# A nanobody against a DUF1788 domain-containing protein from Bacteroidales

Target sequence: MRKKVNIGQLFEETFLKLSSSTFGEGLGGELPIYIQPVPIEQYDEVEVQIPFLIKRLNEVNKSTIEINLYNLCIEMLRESDTLDIILESEKEIDHQILVETLDSILNIDDVIQKIVNQIEASNQVPSIVLFTGVGNAYPMLRSHSILNNIHGLAGDIRFVLIFPGSYNNQQLSLFDCIHDENYYRAHNLNNVTREI

Starting nanobody, numbered sequentially like the target: EVQLVESGGGLVQAGESLRLSCAASGSISSFRLVGWYRQPPGKQREGVAAILSKGTPIYAESVKGRFAISKANAKNTVYLQMNSLRPEDTAVYYCKVWGSLLSYWGQGTQVTVSS

The predicted pose of the binder on its target:
Amino acid sequence: MRKKVNIGQLFEETFLKLSSSTFGEGLGGELPIYIQPVPIEQYDEVEVQIPFLIKRLNEVNKSTIEINLYNLCIEMLRESDTLDIILESEKEIDHQILVETLDSILNIDDVIQKIVNQIEASNQVPSIVLFTGVGNAYPMLRSHSILNNIHGLAGDIRFVLIFPGSYNNQQLSLFDCIHDENYYRAHNLNNVTREI
Amino acid sequence: EVQLVESGGGLVQAGESLRLSCAASGSISSFRLVGWYRQPPGKQREGVAAILSKGTPIYAESVKGRFAISKANAKNTVYLQMNSLRPEDTAVYYCKVWGSLLSYWGQGTQVTVSS
């Protein structure tokens, strides 16, 4: 039996770390990317907490926006006007053509541009961009693609990925069962200590 | 900025063929998707056929086996060969290109298929 995590306490700790006056300082050559691993079995509780976290961060002047990666992918598919062709043919179209269609529309350069457009549409440059919807976006958009391509946008922005799974020894495991063989220099928020 | 001009529409009898052309003012090879869409009378615009970024064509079920999409990159032109036409194929046909989050549409060409 796996012990339940207190999701409220997890997000209280996340809030305290992200709202710290020293958050994101001292990066040297390190990436401005942070991972908040969350338990898979309690993800419905996680989803409830996300809007409260964002509200609290904005209330303490840590300007924060959410970019839901699943919704972003769906929006791009709709903008291409390919969904009606694909859905109408899905019963008879093979898997390879469906994958090729998704790869054609959800090209990583365009995904990054969509993220940039959402950041620019906010009224002020955010301090924090919170990536959500990671699990639902798989396999249309993998965390690997974001982590390898987002760092050039950082400036003063810090990116936080709400990740259903684990991040140990600098390796990601989506849903604790989809292991990424790559090593990342992103920070595990569970390992970040608060100043006292 | 890309301008698209369709041609080749007209009035035909059921069972006949037409070939639509769409001339682009710029290079179509840079777009991730080029395609044909149609708006039947009193209905919403619907997708007909598209060429994906790797060159693979996809077709709506209603036109598979009867229509063929192609492009000639050197001529910046997209084609739709429409065979075995039916009255339900009557529509305004539009070409479209999409890439880098931008869509460009042509003005449309009327195809009317009489029974």
């Amino acid at each position: 039996m796996r012990k339940k995590v207190n999701i409220g306490q997890l997000f209280e700790e996340t809030f305290l770390k992200l709202s710290s006056s020293t958050f994101g300082e001292g990066l040297g050559g390190e990436l401005p990317i942070y991972i908040q691993p969350v338990p898979i079995e309690q993800y419905d509780e996680v989803e409830v907490q996300i809007p409260f976290l964002i509200k609290r961060l904005n209330e303490v002047n840590k300007s924060t926006i959410e970019i839901n990666l699943y919704n972003l992918c769906i929006e791009m598919l709709r903008e291409s006007d390919t969904l009606d062709i694909i859905l109408e043919s899905e019963k008879e179209i093979d898997h390879q053509i469906l994958v090729e269609t998704l790869d054609s529309i959800l090209n990583i350069d365009d995904v990054i541009q969509k993220i940039v457009n959402q950041i620019e549409a906010s009224n002020q440059v955010p301090s924090i961009v919170l990536f959500t919807g990671v699990g639902n976006a798989y396999p249309m958009l993998r965390s690997h693609s974001i982590l390898n391509n987002i760092h050039g946008l950082a400036g003063d922005i810090r990116f936080v990925l709400i990740f259903p799974g684990s991040y140990n020894n600098q390796q990601l495991s989506l849903f604790d069962c989809i292991h990424d063989e790559n090593y990342y220099r992103a920070h595990n928020l569970n390992n970040v200590t608060r100043e006292i | 900025e890309v301008q698209l001009v369709e041609s080749g529409g007209g009035l035909v009898q059921a069972g006949e063929s037409l070939r639509l052309s769409c001339a682009a003012s710029g290079s179509i090879s840079s777009f991730r998707l080029v395609g044909w869409y149609r708006q039947p009378p009193g209905k919403q615009r619907e997708g007909v056929a598209a060429i994906l970024s790797k060159g693979t064509p996809i077709y709506a079920e209603s036109v598979k086996g009867r229509f063929a999409i192609s492009k000639a990159n050197a001529k910046n032109t997209v084609y739709l060969q429409m065979n075995s036409l039916r009255p339900e194929d009557t529509a305004v046909y539009y070409c479209k290109v999409w890439g880098s989050l931008l869509s460009y549409w042509g003005q449309g060409t009327q195809v009317t298929v009489s029974s």

All structures and outcomes here were computed, and binding was never measured.

## Leucine 33 to valine, leucine 52 to alanine

The binder's Leu33, in CDR1, rested against target Thr82 and Ile105, and its Leu52, in CDR2, against Glu100 and Thr101. Computed binding went down sharply, with no reliable pose, and the starting design remained the parent sequence. The shorter side chains probably left gaps against the target's helices.

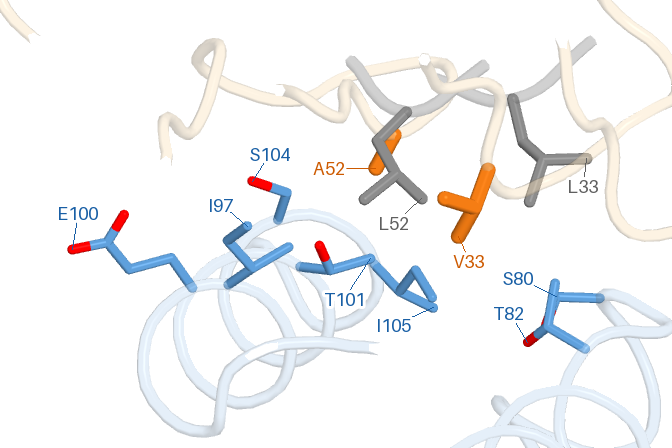
Leucine 33 to valine and leucine 52 to alanine (old gray, new orange), with target Thr82, Glu100, Thr101 and Ile105 (blue). Here and below, any dashes link polar atoms that lie close in one sampled model; a bond that most other predictions lack is treated as absent in the text.

## Threonine 56 to alanine, tyrosine 59 to isoleucine, lysine 96 to tyrosine

In CDR2, Thr56 hydrogen-bonded to target Glu100, and Tyr59 grazed Ile85 and Ser89. Lys96, in CDR3, bonded to the target's Ser80 backbone and formed a salt bridge with Asp81. Predicted affinity decreased greatly. The candidate had no dependable placement, perhaps for want of the hydroxyl and the amine.

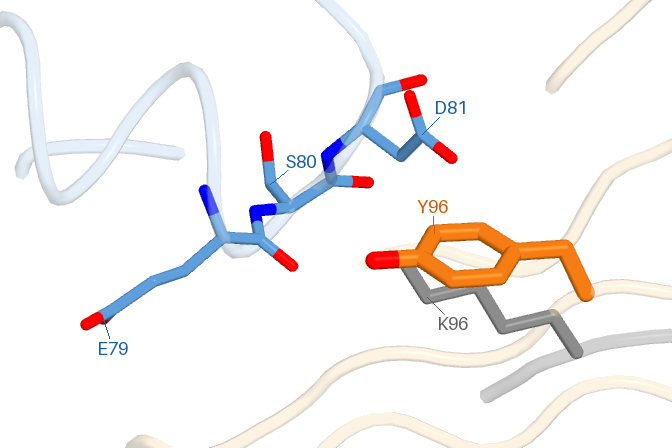
Lysine 96 to tyrosine, with target Glu79, Ser80 and Asp81.

## Threonine 56 to valine, proline 57 to alanine, tryptophan 98 to leucine

Thr56 bonded to target Glu100, Pro57 made no lasting contact, and CDR3's Trp98 lay across target Glu79, Ser80 and Ile105. This candidate was expected to be a much weaker binder, its position uncertain. Leucine covers less surface than tryptophan and valine lacks a hydroxyl; either could have mattered.

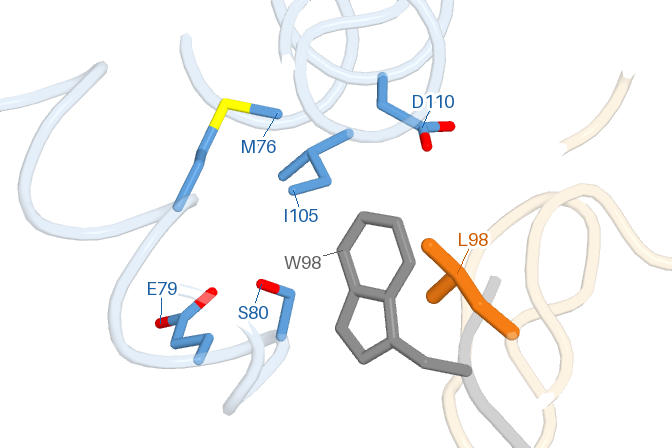
Tryptophan 98 to leucine, with target Glu79, Ser80 and Ile105.

## Threonine 56 to arginine, lysine 96 to threonine

These binder residues engaged target Glu100 and Asp81, respectively. The replacements were predicted to diminish binding severely, and no convincing complex emerged. Arginine can pair with glutamate but may have been too long here, while threonine lacked lysine's reach.

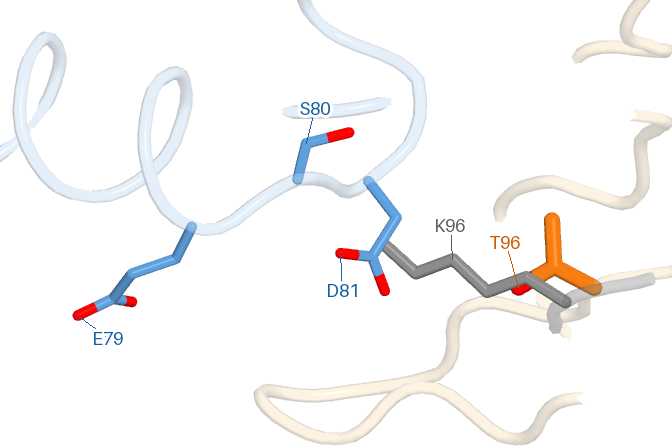
Lysine 96 to threonine, with target Ser80 and Asp81.

## Leucine 52 to arginine, serine 53 to threonine, serine 103 to aspartate

Leu52 lay against target Glu100 and Thr101, Ser53 bonded to Ser104 through backbone and side chain, and CDR3's Ser103 brushed target Glu79. Computed binding went far down, leaving the pose unresolved. Added bulk may have crowded the helix, or aspartate may have repelled Glu79.

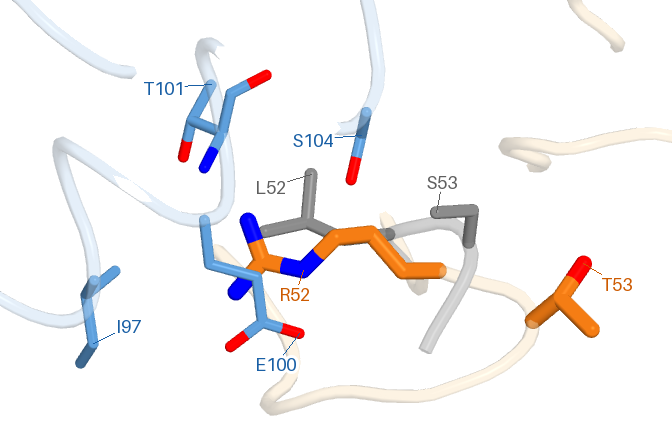
Leucine 52 to arginine and serine 53 to threonine, overlaid on the parent's pose, with target Glu100, Thr101 and Ser104.

## Leucine 52 to methionine, tyrosine 59 to leucine

Leu52 covered target Glu100 and Thr101, whereas Tyr59 only skimmed the target. Predicted affinity decreased steeply, without a trustworthy pose. The earlier contacts did not readily explain so large a loss from mild replacements.

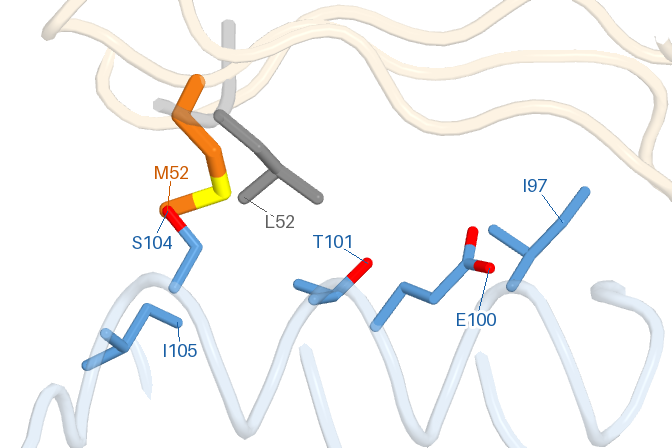
Leucine 52 to methionine, with target Glu100 and Thr101.

## Threonine 56 to valine, isoleucine 58 to valine

Alongside Thr56's bond to target Glu100, CDR2's Ile58 made a nonpolar contact with target Ile85. A far weaker binder was expected, and its orientation stayed unclear. Losing a hydroxyl and a methyl group may have loosened both contacts.

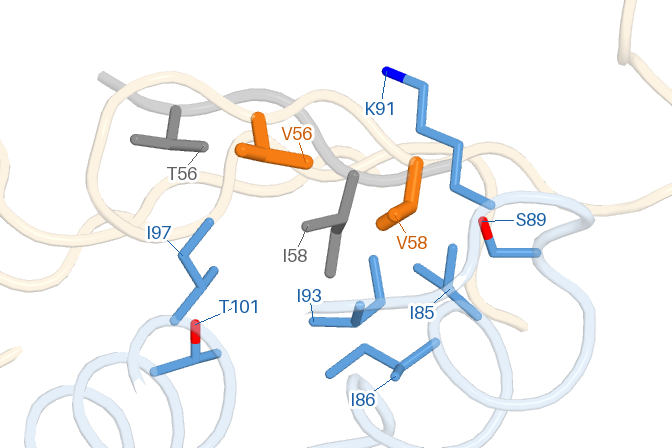
Threonine 56 to valine and isoleucine 58 to valine, with target Ile85, Ile97 and Thr101.

## Leucine 52 to asparagine, isoleucine 58 to leucine

These binder side chains leaned on target Glu100 and Thr101, and on Ile85, respectively. The pair was predicted to diminish binding greatly, with no credible docking. Asparagine is polar and leucine branches differently from isoleucine, so packing may have suffered at either site.

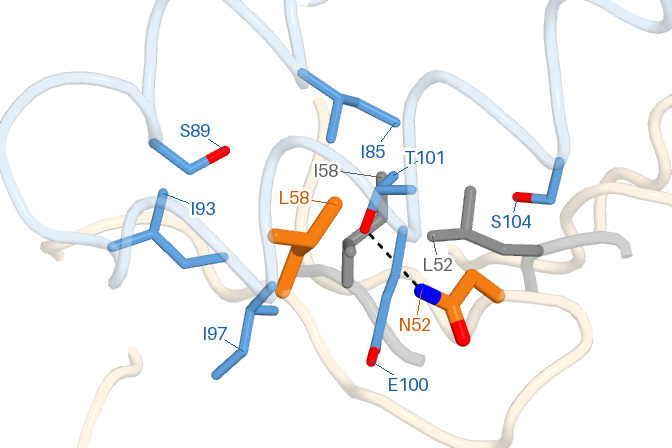
Leucine 52 to asparagine and isoleucine 58 to leucine, with target Ile85, Glu100 and Thr101.

## Lysine 54 to leucine, tyrosine 59 to serine, lysine 96 to leucine

CDR2's Lys54 lay along target Glu100, Tyr59 sat at the interface's edge, and Lys96 engaged target Ser80 and Asp81. Computed binding went down heavily. No firm pose was found, possibly because leucines offered this acidic surface neither charge nor hydrogen bonds.

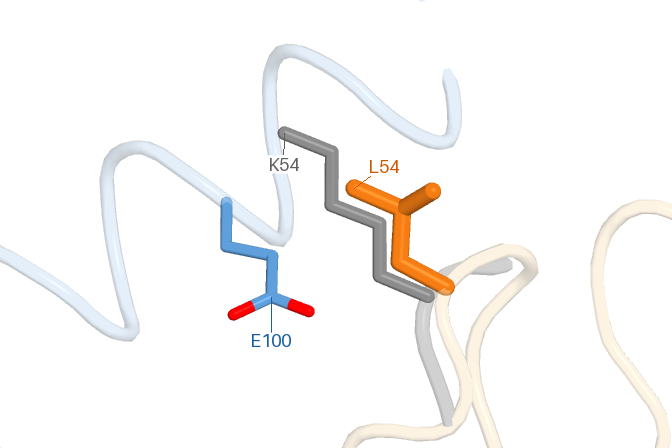
Lysine 54 to leucine, overlaid on the parent's pose, with target Glu100.

## Threonine 56 to alanine, serine 100 to glycine, leucine 101 to glutamate

Thr56 bonded to target Glu100. In CDR3, Ser100 grazed target Asp110, and Leu101 rested on Met76, Gln113 and Lys114. Predicted affinity decreased drastically, and the complex was ill defined. The lost hydroxyl at 56, or a new negative charge near Asp110, could have been responsible.

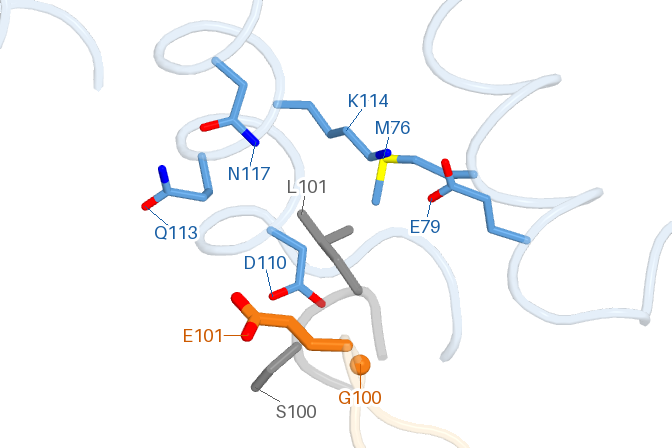
Serine 100 to glycine and leucine 101 to glutamate, with target Met76, Asp110, Gln113 and Lys114.

## Serine 100 to glycine, leucine 101 to tryptophan

Ser100 made only glancing contact with target Asp110, while Leu101 met Met76, Gln113 and Lys114. These replacements were predicted to boost binding, and the candidate became the parent sequence.

Gly100 lightly touched target Met76 and Asp110, and Trp101 settled against Asp110 and Gln113. The binder's framework Tyr37 also gained a hydrogen bond to target Thr82, suggesting that the interface had reseated. Neither replacement could be credited separately, but Gly100 alone seemed unlikely to explain the previous candidate's loss.

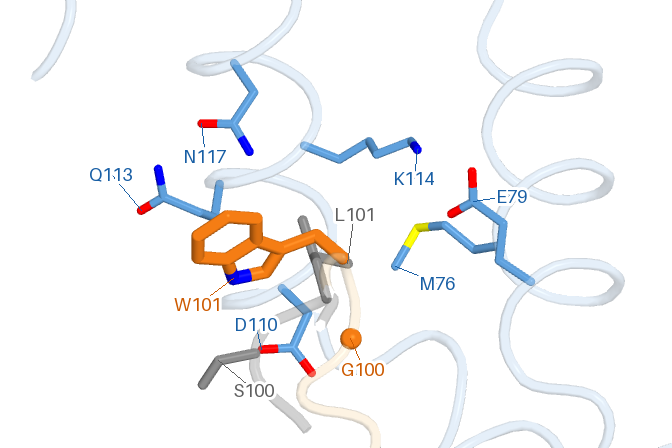
Serine 100 to glycine and leucine 101 to tryptophan, with target Met76, Asp110 and Gln113.

## Glycine 99 to alanine, tryptophan 101 to glycine, leucine 102 to arginine

Within CDR3, Gly99 brushed target Asp110, Trp101 lay on Asp110 and Gln113, and Leu102 had no persistent partner. Computed binding went up, and all three replacements joined the parent sequence.

Gly101's backbone now hydrogen-bonded to target Lys114. Ala99 still only grazed Asp110, and Arg102 found no regular contact. Elsewhere, the binder's Leu33 gained packing against Ile105, Trp98 bonded to that residue's backbone, and Lys96 bonded to Thr82. Lys96 gave up its Asp81 salt bridge and a bond to the Glu79 backbone, while Arg32 stopped leaning on Asp110. Loop shape may therefore have mattered more than bulk at 101.

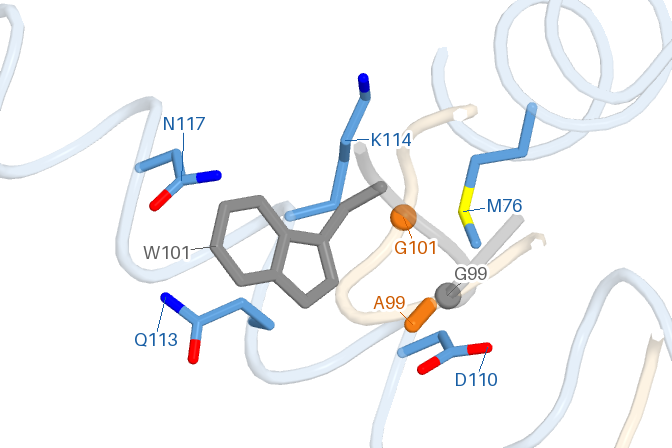
Glycine 99 to alanine and tryptophan 101 to glycine, with target Asp110, Gln113 and Lys114.

## Leucine 33 to tyrosine, isoleucine 58 to alanine

Leu33 now nestled against target Ser104 and Ile105, and Ile58 against Ile85 and Ile86. The candidate was expected to be a much weaker binder, could not be placed reliably, and was dropped. Tyrosine may have overfilled one site while alanine underfilled the other.

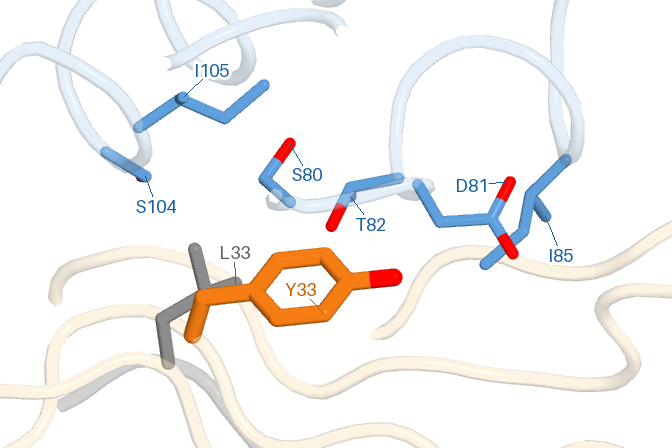
Leucine 33 to tyrosine, overlaid on the parent's pose, with target Ser104 and Ile105.

## Serine 53 to arginine, tryptophan 98 to leucine, glycine 101 to leucine

Ser53 bonded to target Ser104, and Gly101 to Lys114. Trp98 spanned target Met76, Glu79, Ser80 and Ile105, bonding to Asp110 and the Ile105 backbone. Predicted affinity decreased markedly, with no clear pose. Arginine may have crowded Ser104, and leucine at 98 lacked the indole's breadth and hydrogen-bond donor.

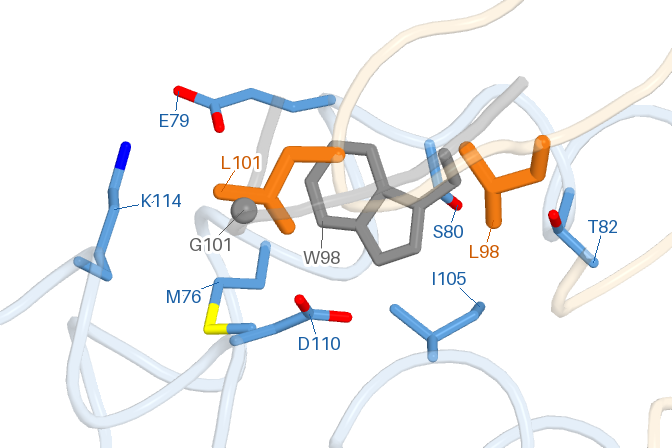
Tryptophan 98 to leucine and glycine 101 to leucine, with target Met76, Ile105, Asp110 and Lys114.

## Arginine 32 to asparagine, lysine 96 to tyrosine

CDR1's Arg32 formed a salt bridge with target Asp109, and Lys96 bonded to Thr82 and the Ser80 backbone. Computed binding went down a long way, and the arrangement was indeterminate. Removing long, positive side chains probably suited this acidic target poorly.

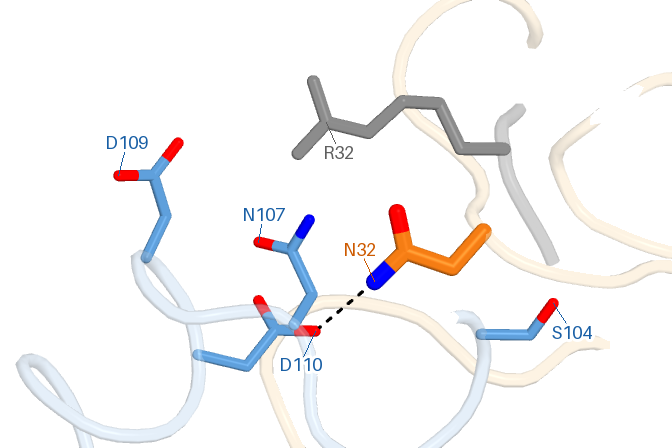
Arginine 32 to asparagine, with target Asn107, Asp109 and Asp110.

## Serine 53 to arginine, isoleucine 58 to leucine, tryptophan 98 to leucine

Ser53 held target Ser104, Ile58 met Ile85 and Ile86, and Trp98 reached from Met76 to Asp110. The combination was predicted to diminish binding profoundly, again without a secure pose. Gly101 was intact this time, casting suspicion on the recurring replacements at 53 and 98 without isolating either.

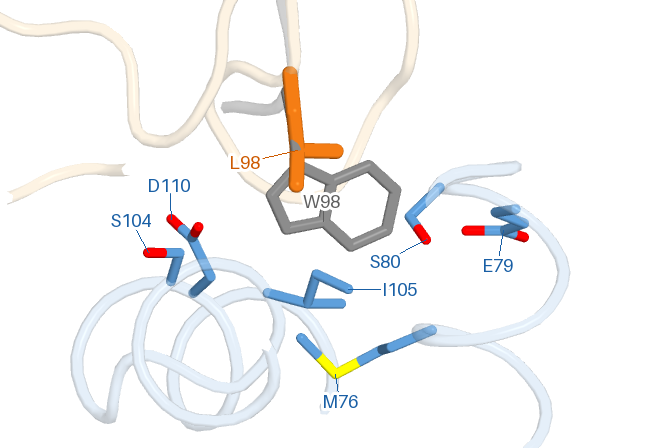
Tryptophan 98 to leucine, with target Met76, Ile105 and Asp110.

## Lysine 96 to arginine, glycine 101 to glutamate, serine 103 to glutamine

Lys96 bonded to target Ser80 and Thr82, Gly101 to Lys114, and Ser103 to the Glu79 backbone. A far weaker binder was expected, with its placement in doubt, and the parent sequence stood. Although arginine preserved the charge, larger side chains may have disrupted these close hydrogen bonds.

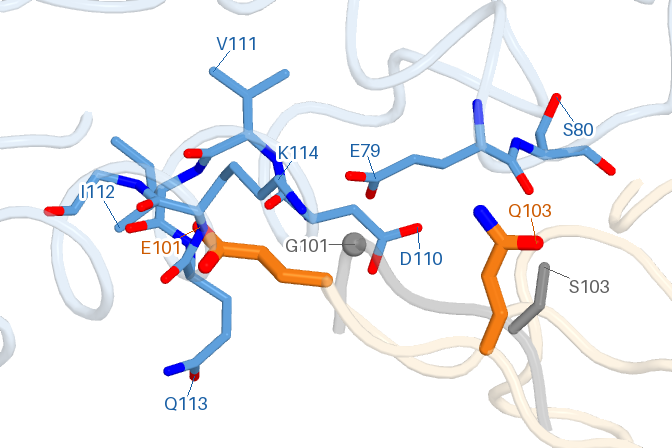
Glycine 101 to glutamate and serine 103 to glutamine, overlaid on the parent's pose, with target Glu79, Asp110 and Lys114.

## The resulting design and the target's preferences

The best design carried Ala99, Gly100, Gly101 and Arg102. Its predicted affinity had increased greatly over the start, though the modelled interface was only moderately certain.

Final sequence: EVQLVESGGGLVQAGESLRLSCAASGSISSFRLVGWYRQPPGKQREGVAAILSKGTPIYAESVKGRFAISKANAKNTVYLQMNSLRPEDTAVYYCKVWAGGRSYWGQGTQVTVSS

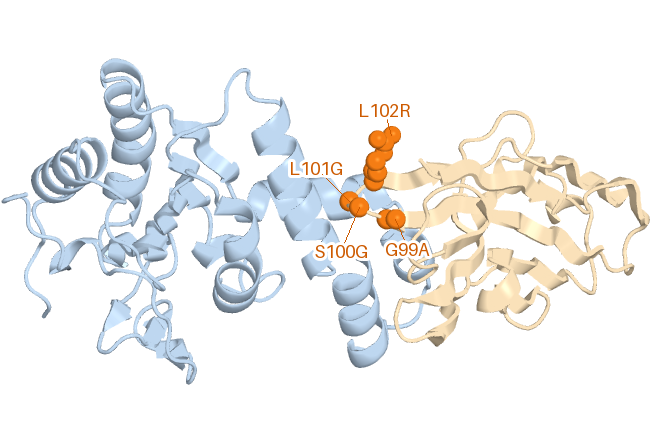
The final complex, with the target pale blue, the binder pale orange and the changed side chains as orange spheres.

The predictions favored mid-sized aliphatic side chains against the target's helices: binder Leu33 on Ile105, Leu52 on Glu100 and Thr101, and Ile58 on Ile85 and Ile86. They favored small hydroxyl residues at 53, 56 and 103, facing target Ser104, Glu100 and Glu79. Positive side chains suited 32, 54 and 96, meeting target Asp109, Glu100, and Ser80 and Thr82, respectively. Trp98 supplied a broad ring that both packed and hydrogen-bonded.

The gains came from reworking binder positions 99 to 102, where the final glycines bonded through their backbones to target Asp110 and Lys114. The predictions argued against resizing the packing residues, removing the hydroxyls, replacing Lys96 or Trp98, or putting acidic residues into CDR3. Because every candidate combined replacements, each individual preference remained an inference.